The starting design was a 126-residue nanobody (VHH) modelled against a GYF domain-containing protein from Erysipelotrichaceae.

Target: MDRLWYYTKRGSTEKFGPFTDAELVQFIKQEILCKDDYIWMPDLKNWLEISNSIYAIYLPASDTTVEI

Starting design: QVQLVESGGGLVQAGGSLRLSCAASGRTDNLKWIGWFRQAQGKEREFVATIYFSQDFPYYTNSVKGRFTISRDDATNTVYLQMNSLKPEDTAIYYCAALKTVYDSSSGRPERIIYWGQGTQVTVSS

Modelled complex:
Amino acid sequence: MDRLWYYTKRGSTEKFGPFTDAELVQFIKQEILCKDDYIWMPDLKNWLEISNSIYAIYLPASDTTVEI
Amino acid sequence: QVQLVESGGGLVQAGGSLRLSCAASGRTDNLKWIGWFRQAQGKEREFVATIYFSQDFPYYTNSVKGRFTISRDDATNTVYLQMNSLKPEDTAIYYCAALKTVYDSSSGRPERIIYWGQGTQVTVSS
Repeated sequence: MDRLWYYTKRGSTEKFGPFTDAELVQFIKQEILCKDDYIWMPDLKNWLEISNSIYAIYLPASDTTVEI
Repeated sequence: QVQLVESGGGLVQAGGSLRLSCAASGRTDNLKWIGWFRQAQGKEREFVATIYFSQDFPYYTNSVKGRFTISRDDATNTVYLQMNSLKPEDTAIYYCAALKTVYDSSSGRPERIIYWGQGTQVTVSS
């Protein structure tokens, strides 16, 4: 289980990690991490907003529209 | 609006290979990623692989690293998943998904929209 993910809260410079992807998903489901927070792993050039990542699927439905 | 059409699924013996395709059409500007998820019977849909377009960065779930390769063809807006060394536990319906960000001037907010394809069955026999 690789611990590769770091996060930072919107408007903060404090970095937390490393975490597994499972831990990251849990933080999102528990709303510890929210749509405007940032995640990063080694080899990404820039921090990635959670709402622009594949983890957006775990955000509350009010934060993301699903179209069929 | 974005339409995603998967193809390439089928029945294969363990150790075999399949190549899935996801063709994206419609308003494909501002797509952030196109990726693959899968759902085995009785289980939750799970992430498999994606490619983040702004960083040209492929990302995989641990169970498929080294066996699956995601790629894209910019000219055709198509994303491929090359699946090698297939195992029975890879059996699932594979869904293409994409995320797009749009700005709705009437609401004044950016909106993030997730699109899903219809799914393609992959069955790996032992």

Residues are numbered sequentially along each chain, without an antibody scheme. Every structure and outcome here was predicted by computer, and none was measured.

At the centre of the interface, the binder's Trp33, Phe47, Thr50 and Tyr52 gathered around target Ile54, while its Phe37 met target Ile57. On one flank, CDR2 covered the target's Trp5, Met41 and Leu44. On the other, CDR3 ran along the target's C-terminal strand, pairing backbone to backbone with Thr65 and Glu67. This was the first working design, and each mutant was built on, and compared with, the working design of the moment.

The first mutant was L99P, in CDR3, where the leucine only grazed target Ser51, Asn52, Ser53 and Ala56. The edit made for a worse predicted binder and was dropped. Proline found no lasting contact, and binder Arg112 lost its backbone hydrogen bond with target Thr65. Proline restricts the backbone and lacks an amide hydrogen, so it may have distorted the loop.

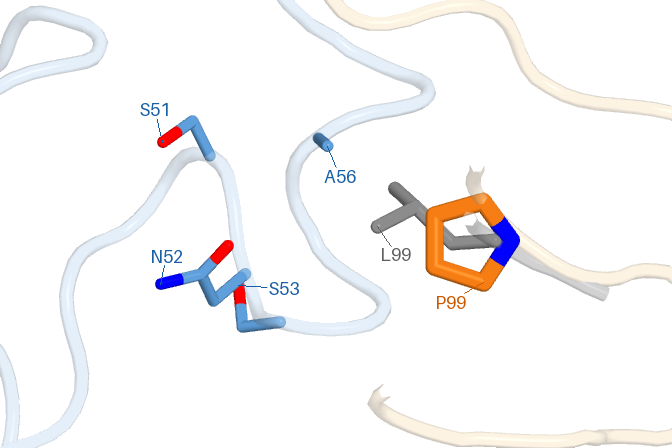
L99P beside target Ser51, Asn52, Ser53 and Ala56, with the old side chain gray, the new one orange and target residues blue. These views use one predicted model apiece and draw its polar contacts as dashes; the description keeps to bonds found in a majority of the models.

I113H replaced a CDR3 isoleucine that rested against target Thr65 and Glu67. This mutant was expected to bind more tightly, and it became the working design. The histidine itself held no steady contact. Elsewhere, binder Thr101 gained hydrogen bonds to target Ser51 and Asn52, and binder Tyr103 gained one to target Glu49, while the losses included binder Arg112's salt bridge to that glutamate. Any benefit seems to have come indirectly, through a resettling of the loop.

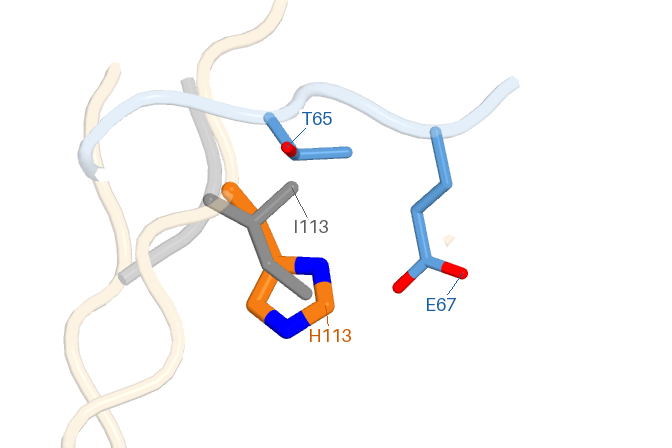
I113H with target Thr65 and Glu67.

Y59F removed the hydroxyl from a CDR2 tyrosine that hydrogen-bonded to target Trp5 and Tyr55 and lay against Trp5 and Met41. Modelled engagement with the target faded, so the tyrosine stayed. Phenylalanine preserved the ring's packing but could make neither hydrogen bond, which suggests that the polar tip mattered here.

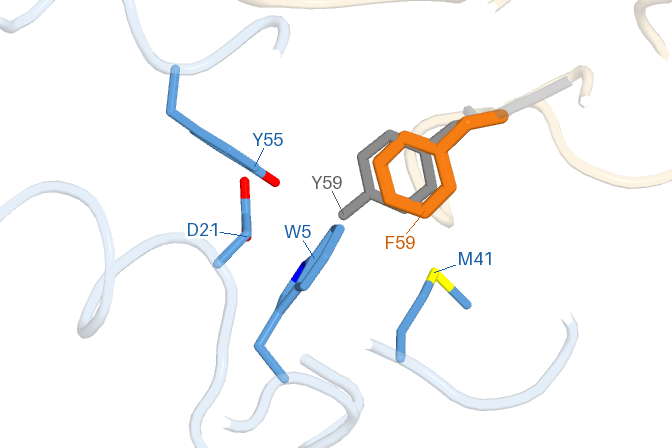
Y59F among target Trp5, Asp21, Met41 and Tyr55.

P58L changed the neighbouring CDR2 proline, which had no persistent contact with the target. With the binder carrying this edit, predicted affinity rose, and Leu58 joined His113 in the working design. The leucine also stayed clear of the target, but binder Glu44 gained a salt bridge with target Lys29, binder Phe37 reached target Ile54, and binder Trp33 recovered a hydrogen bond to the backbone of target Asn52. Other hydrogen bonds disappeared, including that from binder Tyr59 to target Tyr55. Freeing the backbone may have let the nanobody seat itself differently.

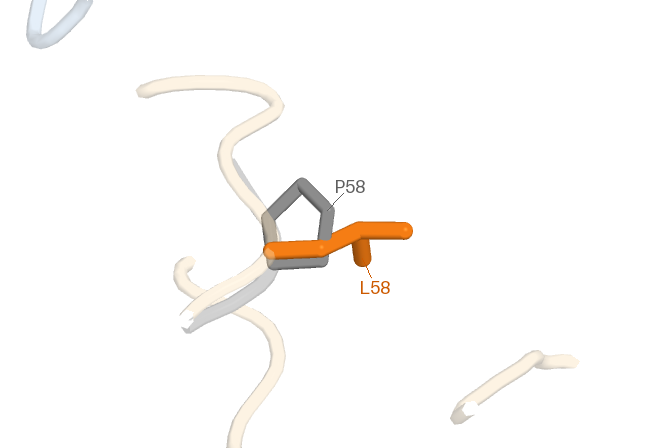
P58L, with no target residue near enough to draw.

T28L altered a CDR1 threonine that likewise had no steady partner on the target. Once it was introduced, the modelled binder became neither tighter nor weaker, and the edit was not kept. Leucine found no partner either, and the few contacts lost elsewhere had no evident cost.

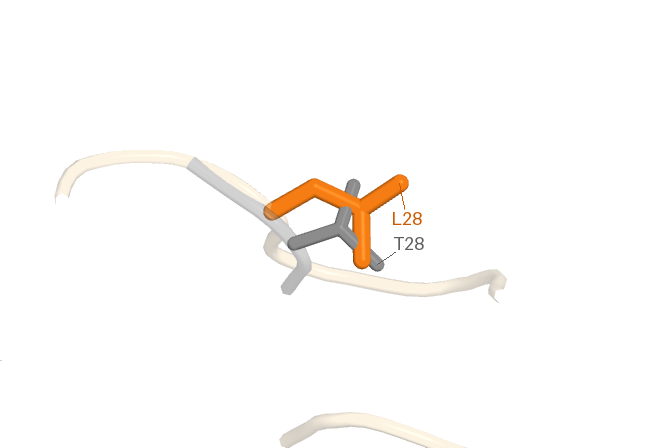
T28L, with no target residue within drawing range.

Y52F+Y59R+R112D touched both CDR2 and CDR3. Binder Tyr52 had lain against target Leu48, Ser53 and Ile54, hydrogen-bonding to the Ile54 backbone. Binder Tyr59 by now bonded to target Trp5 and Asp21, and binder Arg112 leaned on target Ser51. Together the edits made for a far worse predicted binder and were discarded. Phe52 lost the backbone bond, although Arg59 formed a salt bridge with target Asp21 and Asp112 bonded to target Ser51 and Thr65. These new polar contacts apparently fell short of compensating, but no single edit could be blamed.

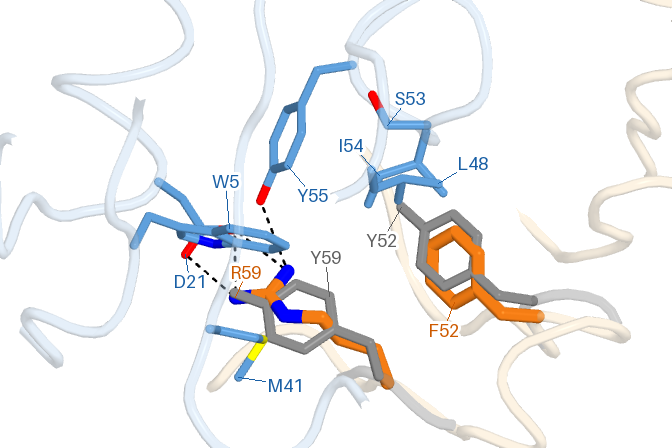
Y59R and Y52F with target Trp5, Asp21, Met41, Leu48, Ser53, Ile54 and Tyr55.

F57K put a charge in place of the CDR2 ring that covered target Met41, Asp43 and Leu44. The mutant was expected to bind less tightly than the working design and was set aside. Lysine made a salt bridge with Asp43 but no longer reached Met41, and binder Tyr59 lost its hold on target Asp21. Charged groups must shed water to pair, so the bridge probably repaid less than the ring's packing had.

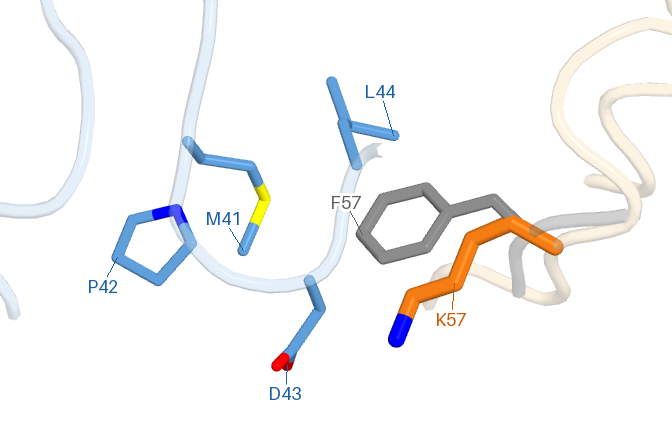
F57K beside target Met41, Pro42, Asp43 and Leu44.

Q55W enlarged a CDR2 glutamine that touched target Leu44 and hydrogen-bonded to the backbone of target Asn46. Predicted engagement weakened, leaving the working design unchanged. Tryptophan lay against target Lys45 and Leu48 and gave up both earlier contacts. In this setting, the added surface seemingly did not cover that loss.

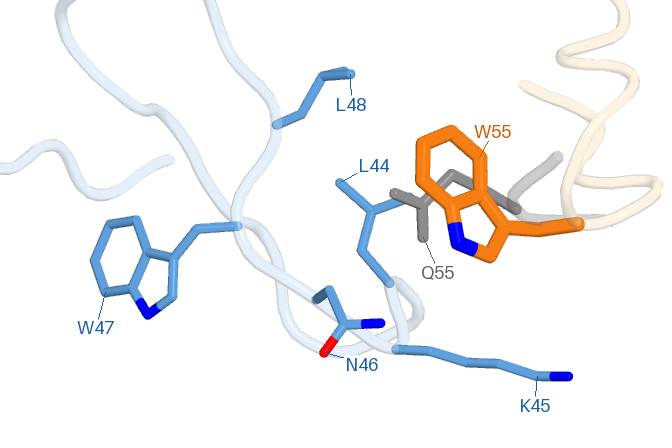
Q55W alongside target Leu44, Lys45, Asn46, Trp47 and Leu48.

F57W returned to the phenylalanine over target Met41, Asp43 and Leu44, this time with a larger ring. With this edit, computed affinity fell, and Phe57 was retained. Tryptophan kept those partners and added target Trp5, but binder Tyr59 lost its packing against target Asp21, as did binder Trp116 against target Ile57. The extra bulk may have nudged other residues out of place.

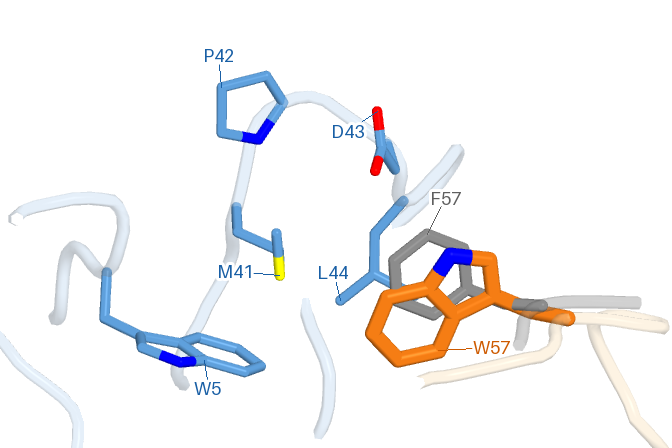
F57W with target Trp5, Met41, Pro42, Asp43 and Leu44.

Q55W+R112H+H113I combined the tryptophan at 55 with a histidine at 112 and the original isoleucine at 113. Beforehand, binder Gln55 contacted target Leu44 and Asn46, binder Arg112 rested on target Ser51, and His113 had no steady partner. Once these edits were introduced, the nanobody became a tighter binder in the prediction, and all were carried forward alongside Leu58.

His112 hydrogen-bonded to target Ser51, through both its side chain and its backbone, and to target Asn52, while backbone pairing with target Thr65 returned. Ile113 again lay against target Thr65 and Glu67, and Trp55 covered target Leu44, Lys45 and Leu48. This mutant alone could not apportion the credit. Still, Q55W had been unfavorable by itself and H113I undid an earlier gain, so an edit's solo result did not rule it out of a useful combination.

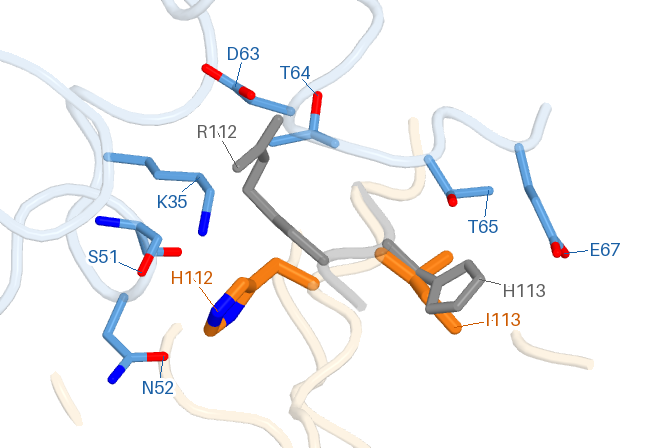
R112H and H113I with target Lys35, Ser51, Asn52, Asp63, Thr64, Thr65 and Glu67.

I114F changed a CDR3 isoleucine whose side chain nestled against target Ala56, Ile57 and Thr64 while its backbone paired with Thr65 and Glu67. The edit made for a far worse predicted binder and was rejected. Phenylalanine kept all of this and even reached target Val66, but binder Trp33, Tyr52 and Trp55 lost contacts with target Ser53, Ile54 and Leu48, respectively. The larger ring may have acted as a wedge, loosening the centre of the interface.

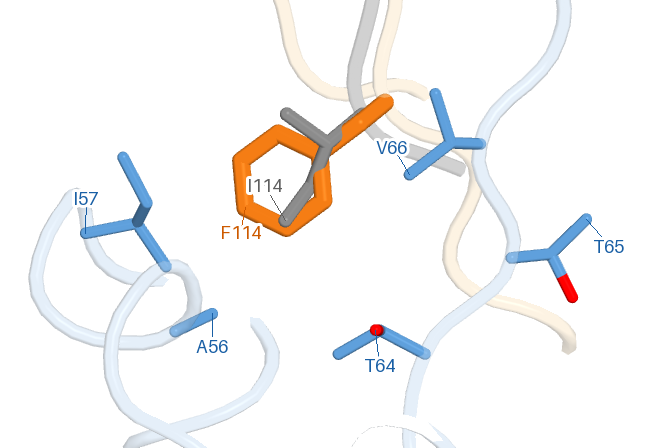
I114F among target Ala56, Ile57, Thr64, Thr65 and Val66.

H112R restored arginine in place of the histidine that bonded to target Ser51, Asn52 and Thr65. This mutant was expected to bind less tightly, so His112 remained. Arginine kept most of those bonds and added a salt bridge with target Glu49, but missed the Ser51 backbone. The reversal isolated one edit of the earlier combination and supported a contribution from histidine, whose compact ring probably fitted this polar site better than a long, flexible chain.

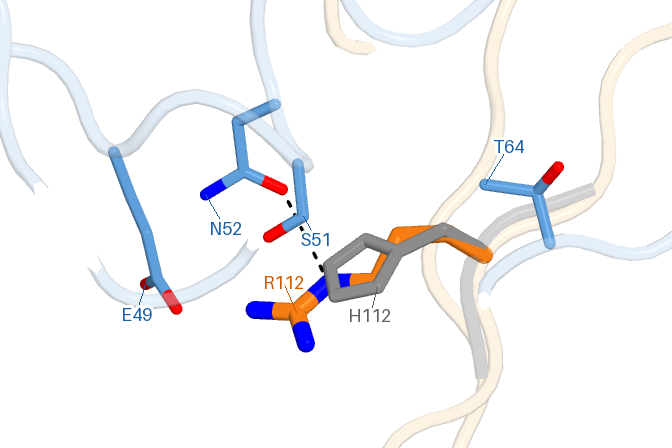
H112R near target Glu49, Ser51, Asn52 and Thr64.

L99Y placed an aromatic ring where the CDR3 leucine brushed target Ser51, Asn52, Ser53 and Ala56. Modelled engagement faded sharply, and the edit was dropped. Tyrosine pressed against Ser51, Asn52 and Ala56 and hydrogen-bonded to the Ser51 backbone, while binder His112 lost its own bond to that backbone. The tyrosine may have crowded a site that was already well served.

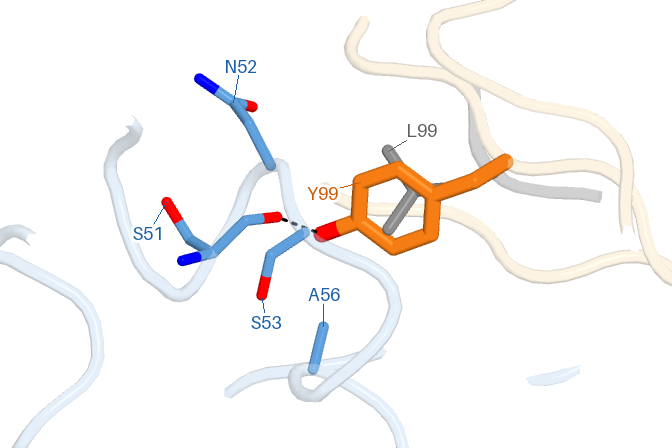
L99Y beside target Ser51, Asn52, Ser53 and Ala56.

F57V+Y59N+I113N replaced both CDR2 rings spanning target Trp5, Asp21, Met41, Asp43 and Leu44, along with the CDR3 isoleucine on target Thr65 and Glu67. With the binder carrying these edits, predicted affinity fell steeply, and none was kept. Each new side chain made only glancing contact, and binder Lys65 lost its salt bridge with target Asp2. Thinner packing on both flanks was the likely cause, though the edits' shares could not be separated.

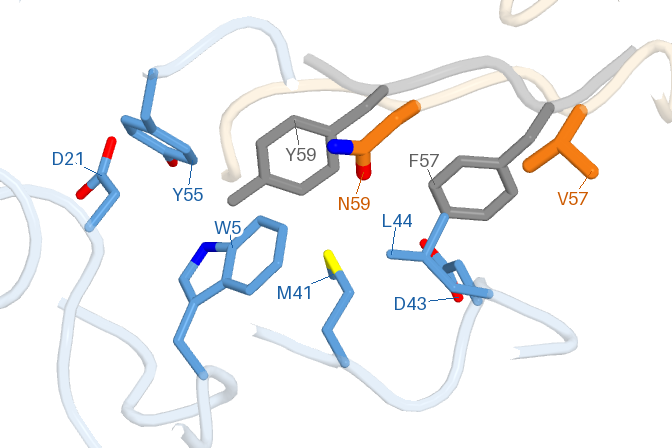
Y59N and F57V with target Trp5, Asp21, Met41, Asp43, Leu44 and Tyr55.

T101I exchanged a CDR3 threonine, hydrogen-bonded to target Asn52, for a nonpolar residue. Once it was introduced, the modelled binder became weaker, so threonine stayed. Isoleucine merely skimmed Asn52, and binder His112 lost its bond to the backbone of target Ser51. The hydroxyl probably helped sustain the local hydrogen-bond network.

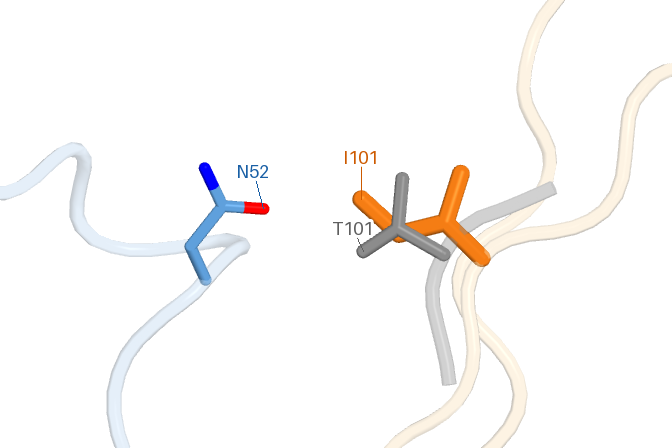
T101I next to target Asn52.

L99E brought a negative charge to the leucine position lightly touching target Ser51, Asn52, Ser53 and Ala56. It made for a far worse predicted binder and was discarded. Glutamate lay against Asn52, and binder Trp33 lost its bond to that residue's backbone. A partly buried carboxylate without a charged partner would plausibly explain the penalty.

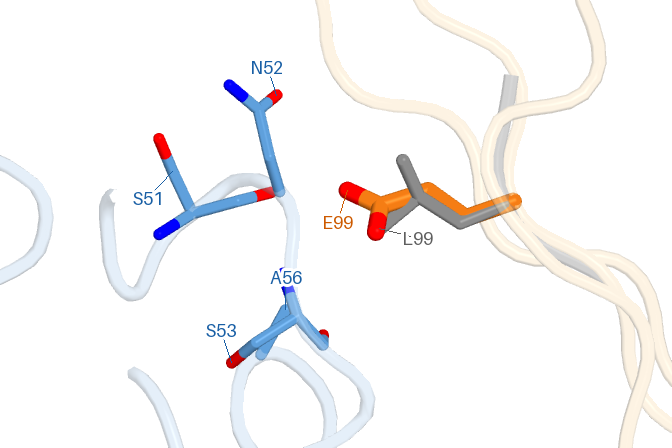
L99E with target Ser51, Asn52, Ser53 and Ala56.

The best design overall differed from the start by Q55W+P58L+R112H, position 113 having returned to isoleucine. It was predicted to bind far better than the starting design, with a confidently modelled interface.

Final design: QVQLVESGGGLVQAGGSLRLSCAASGRTDNLKWIGWFRQAQGKEREFVATIYFSWDFLYYTNSVKGRFTISRDDATNTVYLQMNSLKPEDTAIYYCAALKTVYDSSSGRPEHIIYWGQGTQVTVSS

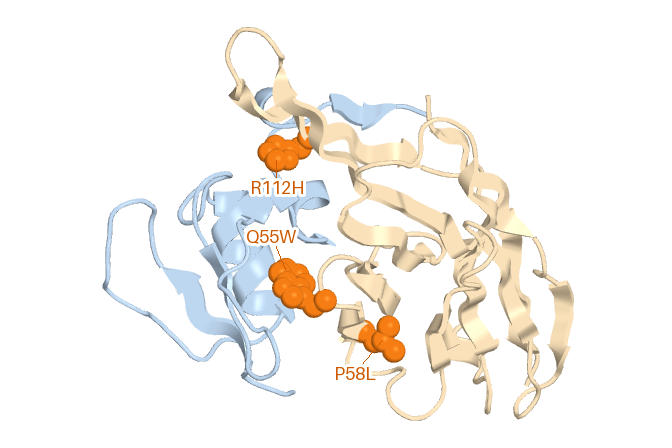
The whole final complex, with the target pale blue, the binder pale orange and the side chains changed by Q55W+P58L+R112H as orange spheres.

Taken together, the predictions favored a binder that surrounded target Ile54 and Ile57 with largely aromatic side chains, here Trp33, Phe37, Phe47, Tyr52 and Trp116, although none of these was varied alone. In CDR2 they favored phenylalanine at 57 over the target's Met41 and Leu44, tyrosine at 59 to supply both ring and hydroxyl near target Trp5 and Asp21, and leucine over proline at 58. Tryptophan at 55 had support only in combination.

In CDR3, the favored design paired its backbone with target Thr65 and Glu67, placed isoleucine at 114, and offered modestly sized hydrogen-bonding residues, His112 and Thr101, to target Ser51 and Asn52. Binder Leu99 was best left alone despite its light contact, since proline, tyrosine and glutamate all lowered predicted binding. The predictions disfavored extra bulk at 57 or 114, losing the hydroxyl at 59 or 101, and trading a well-fitted ring at 57 or 112 for a salt bridge.